The site on holo-[acyl-carrier-protein] synthase from Sorangium posed a problem of mixed chemistry. Aromatic and aliphatic side chains lay among acidic and basic ones, so a nanobody had to cover nonpolar surface without leaving nearby charges buried and unpaired.

Target sequence: MILGIGIDVCGIGRMEEALARWGERFWERVLSEPERRSLAHRVDRATALAGRFAAKEAVVKAMAGAPGVSWHHLEVRGAPRMPPTMALHGPARALAERMGVQRVHLSITHDAGVAAAVAILEGDGESRSPTEEDEDGESRSSSEEDEDGESRSSLDEGKERS

Starting nanobody: EVQLVESGGGLVQAGGSLGLSCSASGLPVYFGINGWYRQAPGKQREFVARIDFFGSTNYADTVKGRFTISRDNAKNTVYLQMNSLKPEDTAVYYCSSESPGRGEYWGQGTLVTVSS

Backbone model:
Amino acid sequence: MILGIGIDVCGIGRMEEALARWGERFWERVLSEPERRSLAHRVDRATALAGRFAAKEAVVKAMAGAPGVSWHHLEVRGAPRMPPTMALHGPARALAERMGVQRVHLSITHDAGVAAAVAILEGDGESRSPTEEDEDGESRSSSEEDEDGESRSSLDEGKERS
Amino acid sequence: EVQLVESGGGLVQAGGSLGLSCSASGLPVYFGINGWYRQAPGKQREFVARIDFFGSTNYADTVKGRFTISRDNAKNTVYLQMNSLKPEDTAVYYCSSESPGRGEYWGQGTLVTVSS
Repeated sequence: MILGIGIDVCGIGRMEEALARWGERFWERVLSEPERRSLAHRVDRATALAGRFAAKEAVVKAMAGAPGVSWHHLEVRGAPRMPPTMALHGPARALAERMGVQRVHLSITHDAGVAAAVAILEGDGESRSPTEEDEDGESRSSSEEDEDGESRSSLDEGKERS
Repeated sequence: EVQLVESGGGLVQAGGSLGLSCSASGLPVYFGINGWYRQAPGKQREFVARIDFFGSTNYADTVKGRFTISRDNAKNTVYLQMNSLKPEDTAVYYCSSESPGRGEYWGQGTLVTVSS
């Protein structure tokens, strides 16, 4: 079932201004290491960044604001000829687990000077009552590890222009 | 939807201190450039303090050394600690959040009155 939906648009010109203002620091702040590697060949960096920026904000909206989440906790992933997906790390993963999210669907496009993204959260949240979650800290086998959340690979840059 | 709500304003004597809070919802404060502005009666809104994506801070010359901006991503809150307050610091204080992709959001303001 759908647990959340978010849409966001990001001005490509505003991304150009941010890149001019802050340079590589902005690129590295928004994009995780795997995301930067997957985009290393792109000459249209502002467009690529606008798409990722919009995708991350769309997921945040689908999570109803996601307090405590940072940019690298939201990692866009792609594969050749496949739609992009979102890997969730740290506080973002913890929030998604509490919501019962099992999958994040993304669509990213750009036209007319903006990039747009839609995020859909899919899972079993309604079948899972939060009141019994406190049965105790049973083994949480589906935990995440936070140390290398930015060292993921398996990305596809070609999906940014869909 | 991004919403910003200021709190902590009030009456304080000159030389005193006051802490303002700006509670954000709809977007993590870490995703934005956060700032404080103020507007005294009959004057234009003026810049007070800003903290950027990287945690670097900037202050208006009139408050440098007395005011400190900070933020707490876990609480989704931006703070302005105001020390050594003067009557000319009397104003409505507004917090802001700027997203490079979408522009600015503003709170409703909180009144700070500094009496001599």

All structures were computed, and every verdict on binding came from a predicted score for the interface, with nothing measured. Each trial mutated the template, meaning the best design so far, and was compared with it.

Trial 1 made P28L in CDR1, where the proline rested against target V60. The result was a predicted gain, and L28 entered the template. The leucine kept V60 and also reached target loop residues A66 and V69. That added nonpolar contact probably outweighed the loss of a hydrogen bond from binder N73 to the backbone of target G68.

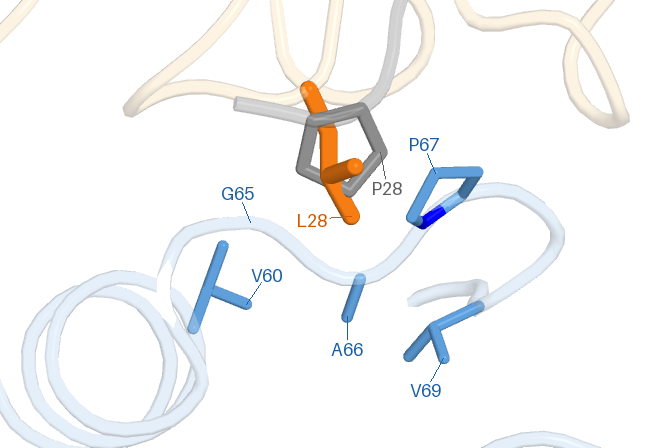
P28L near target V60, A66 and V69, with the old side chain in gray, the new one in orange and target residues in blue. Each close-up shows one of several predicted models, with close polar atoms joined by dashes; some don't hold up in repeat predictions, and the text doesn't count them.

Trial 2 combined F31D, I33V, F53W and G101L. Binder F31 lay against target V60, S70, W71 and L74, and I33 against target W22. Binder F53 met target F26, R29 and W71, while G101 grazed target V9, C10 and F53. A large predicted loss left the template unchanged. The variant could not be placed reliably. A carboxylate in the mostly nonpolar surroundings of position 31 was a plausible cause, though no mutation was isolated.

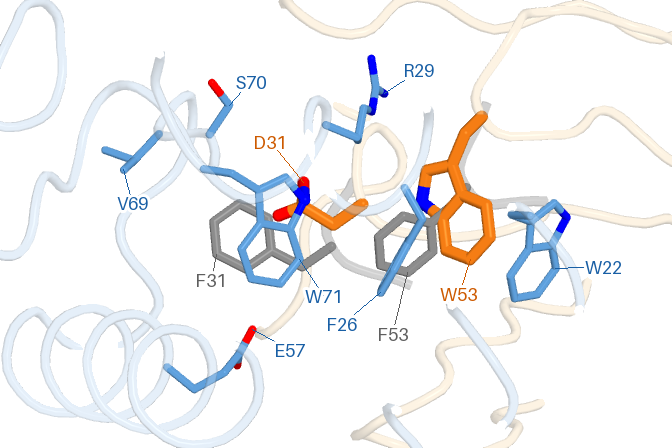
Binder F53W and F31D with target W22, F26, R29 and W71.

Trial 3 paired F53N in CDR2 with S99D in CDR3. The binder's phenylalanine contacted target F26, R29 and W71, with a backbone hydrogen bond to R29, and the serine touched target F53. The pair was predicted to weaken binding greatly and was dropped. No dependable complex emerged. Losing an aromatic ring and adding an acid near target E57 could each have contributed.

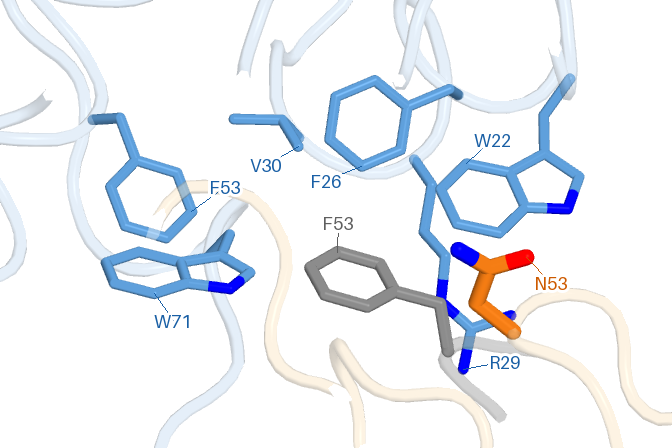
Binder F53N beside target W22, F26, R29 and W71.

Trial 4 tested R102H alone, at a CDR3 arginine that formed a salt bridge with target E57. The mutation was predicted to be tolerated, with essentially no change, and the template kept arginine. Histidine hydrogen-bonded to the same glutamate, suggesting that a polar partner could serve about as well as a full positive charge.

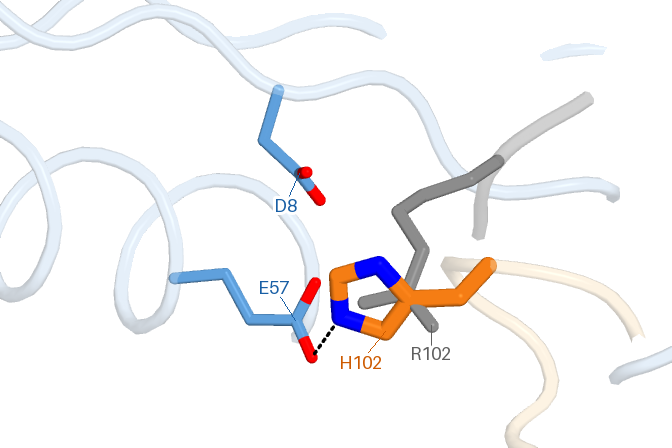
R102H with target D8 and E57.

Trial 5 made F31L, replacing the ring that sat against target V60, S70, W71 and L74. This was computed to be strongly unfavorable, so F31 stayed. The binder no longer had a trustworthy placement. Since leucine is also nonpolar, the position seemed to need the size or flat face of an aromatic ring.

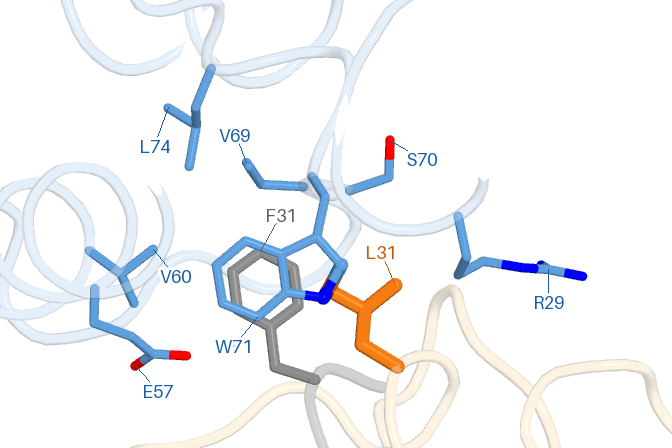
F31L among target V60, S70, W71 and L74.

Trial 6 joined F31W to G101A. The phenylalanine touched target V60, S70, W71 and L74, and the glycine only brushed target V9, C10 and F53. The pair was predicted to strengthen binding, and both were carried forward. W31 kept the old partners, added target K56 and E57, and hydrogen-bonded to the backbone of target V69. A101 settled against target C10 and F53, while binder N76 lost contact with target P67. The indole's broader face and NH donor probably helped, but the alanine methyl may have shared the credit.

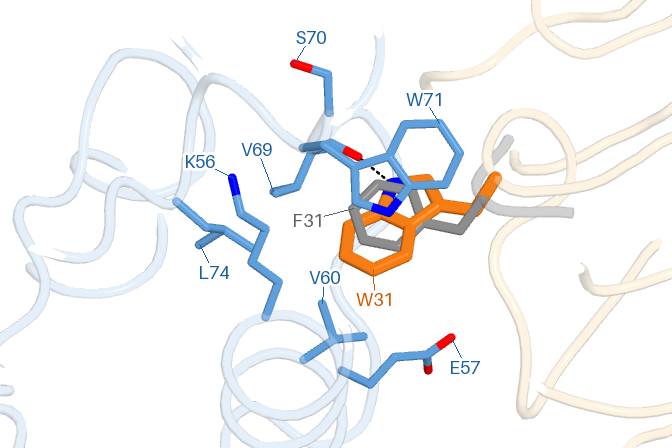
F31W with target K56, E57, V60, V69 and W71.

Trial 7 introduced L28V, Y30L, F54D and S99H. In the template, L28 touched target V60, Y30 touched target S70, F54 spread across target W22, R25, F26 and R29, and S99 skimmed target R14 and E57. The variant was far inferior by the score and was set aside. Its geometry was too uncertain to interpret. Aspartate at 54 might have suited the nearby arginines in charge, but it would have covered much less surface than the ring, and the other mutations could also have mattered.

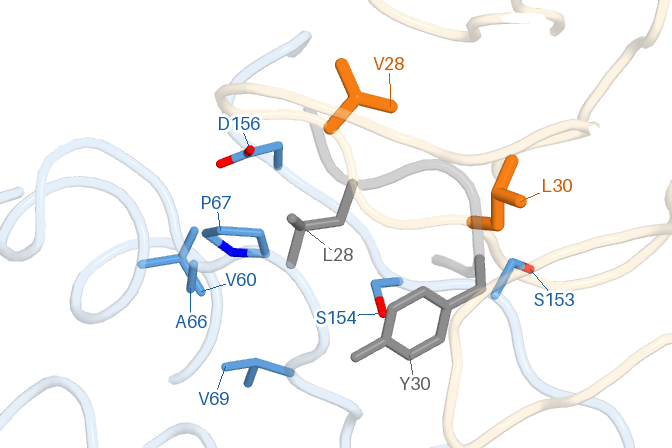
Y30L and L28V with target V60, A66, P67 and V69.

Trial 8 changed adjacent CDR2 residues with F53M and F54S. Binder F53 met target W22, F26 and W71 and bonded to R29 through its own backbone; F54 met target W22, R25, F26 and R29. The predicted loss was large, and the template kept both rings. No reliable arrangement was found. A flexible thioether and a small hydroxyl were probably poor substitutes against this aromatic patch.

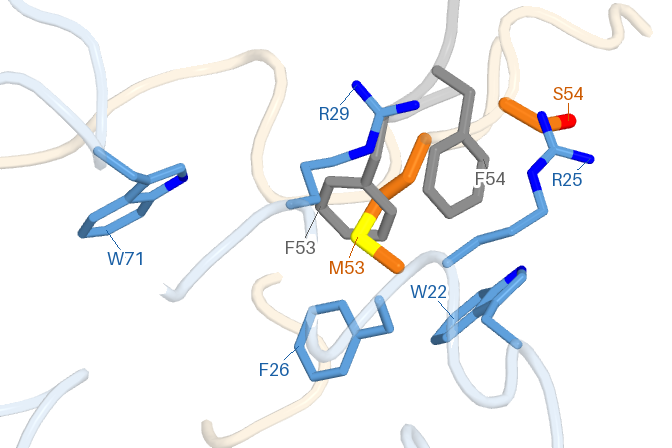
Binder F53M and F54S facing target W22, R25, F26, R29 and W71.

Trial 9 brought together Y30G, S99N and R102H. Y30 leaned on target S70, and S99 lightly touched target R14 and E57. R102 had a backbone hydrogen bond to target R14 and a salt bridge with E57, but also sat near the positive target K61. The set was computed to be favorable and became the template. G30 just reached target W71, N99 hydrogen-bonded to target E57, and H102 bonded to both D8 and E57. The binder may thus have satisfied the target's acids with less repulsion from K61. R102H alone had been neutral earlier, so the gain probably depended on its companions or on the changed template.

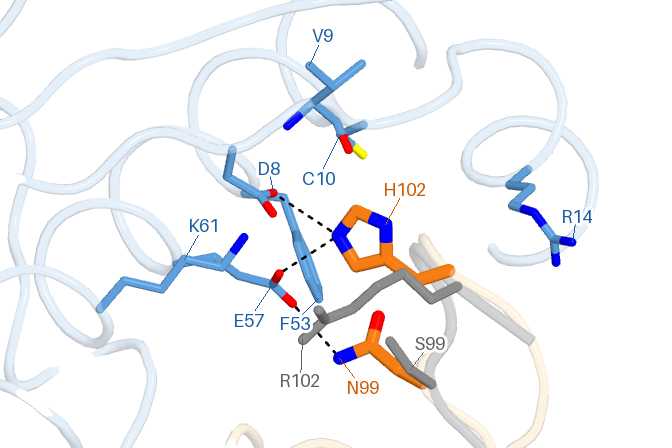
R102H and S99N near target D8, R14, E57 and K61.

Trial 10 applied F54Y, P100S and A101P. F54 contacted target W22, R25 and R29, and P100 contacted target F26 and F53. A101 lay against target C10 and F53, its backbone bonded to target R14. Together they were predicted to be severely damaging, and none was kept. Y54 hydrogen-bonded to the backbone of target R25 and F26 but left W22. P101 added packing with target R14 and M15, whereas S100 made only glancing contacts. The new interactions apparently could not repay the lost packing against the target's aromatic rings.

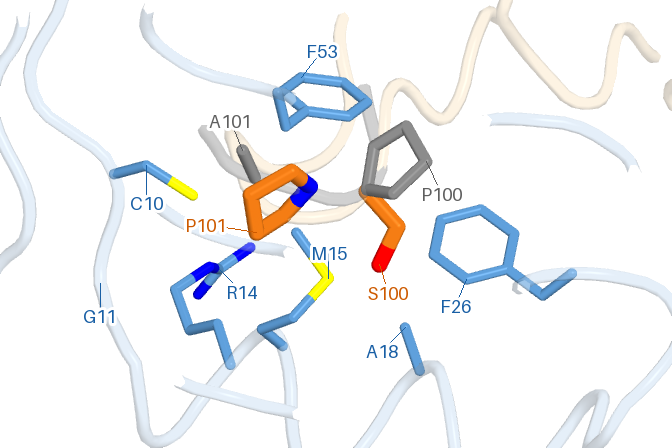
A101P and P100S with target C10, R14, M15, F26 and F53.

Trial 11 comprised L28M, F53V and N99L. L28 touched target V60 and A66, binder F53 touched target W22, F26 and W71, and N99 hydrogen-bonded to target E57. These were predicted to weaken binding, and the template stood. M28 added target P67. V53 kept target W22 and its backbone bond to R29 but lost F26 and W71, and L99 could not hydrogen-bond to E57 through its side chain. Either deficit could have explained the result.

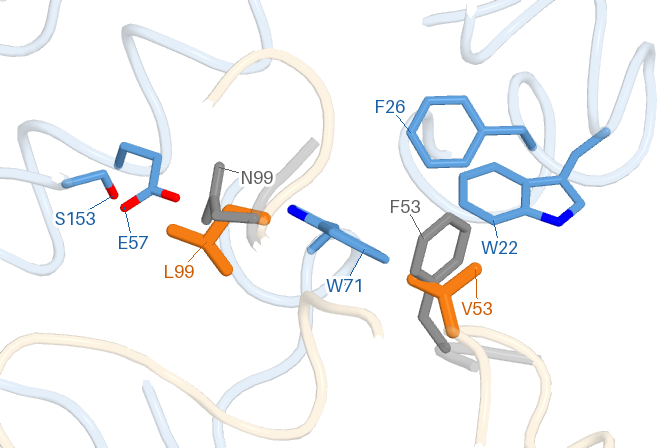
Binder F53V and N99L with target W22, F26, E57 and W71, the old binder laid onto the new pose.

Trial 12 made A101F and G103Y in CDR3. The alanine met target C10 and F53 and had a backbone bond to target R14, which the glycine only grazed. A large loss was predicted, and both were discarded. F101 extended to target M15, A18 and F26, while Y103 found no steady partner. Binder P100 took over the bond to R14 and traded target F26 for W22. The bulk may have rearranged the loop, although the contacts alone did not explain so large a loss.

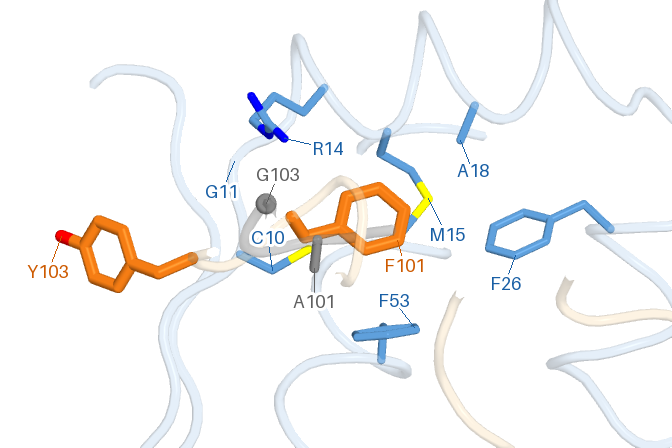
A101F and G103Y near target C10, R14, M15, F26 and F53.

Trial 13 combined L28I, F53Y, F54G and H102R. L28 lay against target V60 and A66, the binder's F53 and F54 together covered target W22, R25, F26, R29 and W71, and H102 bonded to target D8 and E57. The combination was computed to be highly unfavorable and was not adopted. It gave no credible binding geometry. Arginine at 102 had served in earlier templates, so suspicion fell more on the other mutations, especially removal of the side chain at 54.

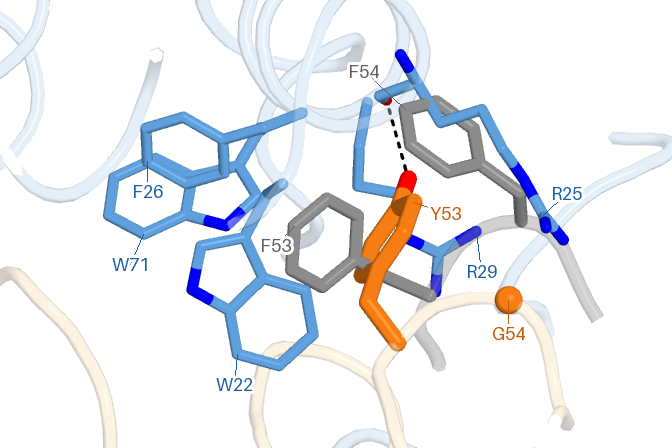
Binder F53Y and F54G with target W22, R25, F26, R29 and W71.

Trial 14 isolated I33V, shortening a CDR1 side chain that touched target W22. The variant was level with the template by the score, and isoleucine remained. Valine still reached W22, so the extra carbon seemed dispensable. Binder R50 also came near the like-charged target R21, without an evident net cost.

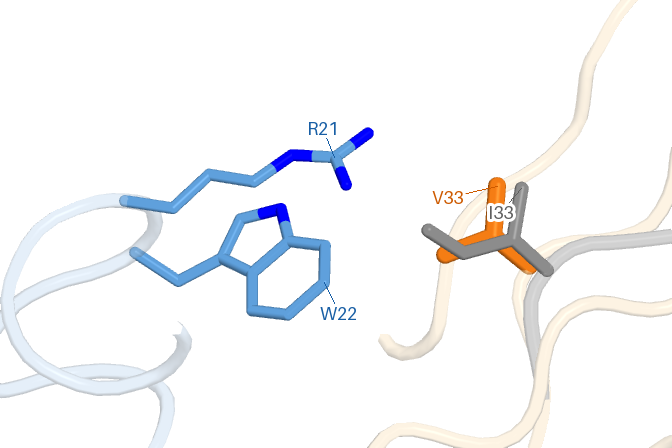
I33V beside target R21 and W22.

Trial 15 tested L28F, G30Y and F54R. L28 contacted target V60 and A66, G30 brushed target W71, and F54 contacted target W22, R25 and R29. The set was predicted to weaken binding sharply and was dropped. Its position on the target was uncertain. An arginine facing R25 and R29 could have added repulsion to the loss of a ring, though crowding at binder position 28 was also possible.

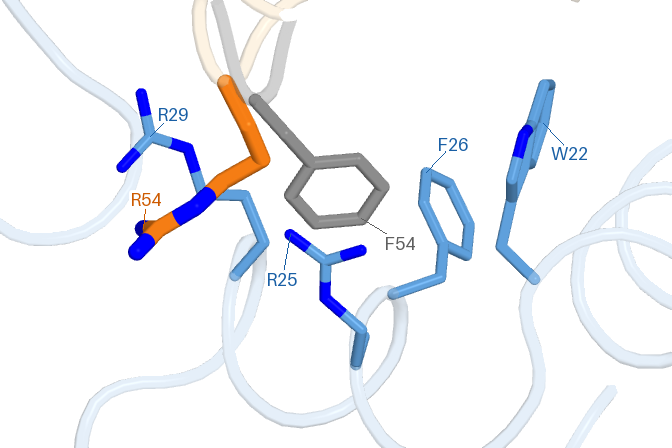
F54R with target W22, R25, F26 and R29, the variant laid onto the earlier design's pose.

Trial 16 made A101Y alone, where alanine fitted against target C10 and F53 and bonded through its backbone to target R14. The variant was inferior by the score, so A101 stayed. The binder shifted on the target, with Y101 against target F53 and E57. Hydrogen bonds from N99 to target E57 and from H102 to target D8 disappeared. The ring was probably too large to fit without disturbing these polar neighbors.

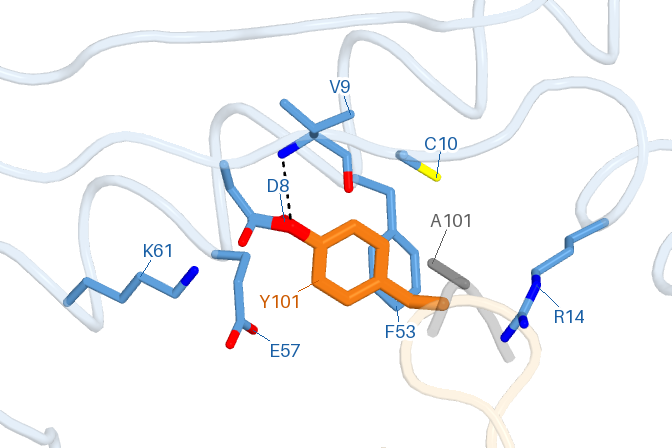
A101Y among target D8, C10, R14, F53 and E57.

Trial 17 made W31L. The tryptophan contacted target K56, E57, V60, S70, W71 and L74 and hydrogen-bonded to the backbone of target V69. The mutation was predicted to be very damaging, and W31 was retained. Leucine reached only S70 and W71, and binder F53 also lost target W71. As in trial 5, a branched aliphatic group seemed unable to fill the space of an aromatic ring.

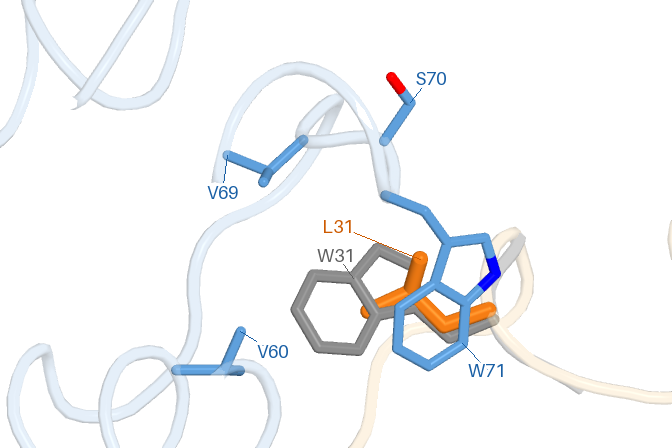
W31L with target V60, V69, S70 and W71, the old binder laid onto the new pose.

Trial 18 introduced G32A and I33V in CDR1 with S56D and N58K in CDR2. Of the old residues, only I33 had a steady contact, with target W22. The set was predicted to be advantageous and was carried forward whole. D56 formed a salt bridge with target R25, V33 kept W22, and neither A32 nor K58 engaged the target consistently. Because I33V alone had been neutral, the new charge pair was the likeliest explanation, although indirect effects of A32 or K58 were not excluded.

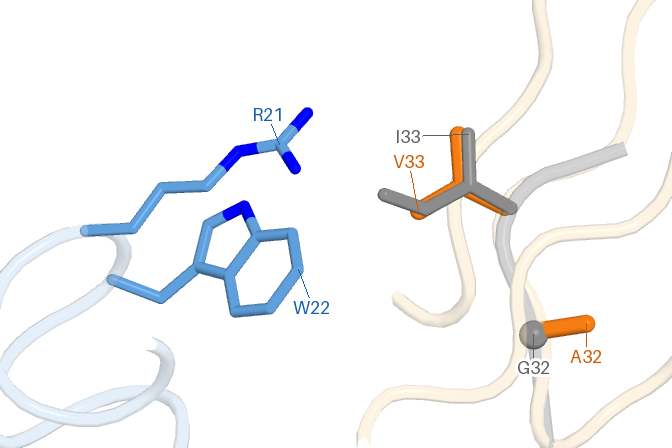
I33V and G32A near target R21 and W22.

The product of trial 18 was the best design overall, far superior to the start by the score and with a confidently predicted interface. It carried P28L, Y30G, F31W, G32A, I33V, S56D, N58K, S99N, G101A and R102H.

Final nanobody: EVQLVESGGGLVQAGGSLGLSCSASGLLVGWAVNGWYRQAPGKQREFVARIDFFGDTKYADTVKGRFTISRDNAKNTVYLQMNSLKPEDTAVYYCSSENPAHGEYWGQGTLVTVSS

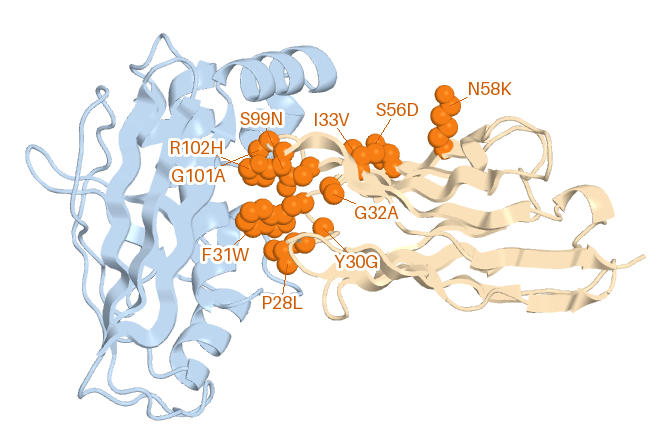
The whole final complex, with the target in pale blue, the binder in pale orange and side chains that differ from the start as orange spheres.

The predictions favored a binder with an aromatic core. Position 31 did best with tryptophan, spanning target V60, W71 and L74 and bonding to the backbone of V69. Phenylalanines at binder positions 53 and 54 covered the patch around target W22, F26 and R29; every variant that altered either was a predicted loss, though neither was mutated alone. Smaller nonpolar residues suited the surroundings: leucine at 28 against target V60 and A66, valine or isoleucine at 33 against target W22, and proline at 100 and alanine at 101 against target F53.

Around that core, the favored designs matched the target's charges. Binder N99 and H102 offered hydrogen bonds to target E57 and D8, and binder D56 and the unchanged E98 paired with target R25 and R21, respectively. The predictions argued against leucine at 31 and bulky rings at 101 and, less directly, against small or charged replacements within the aromatic core. Extra contacts tended to be favorable only when that core and the polar bonds to the target's acids were preserved.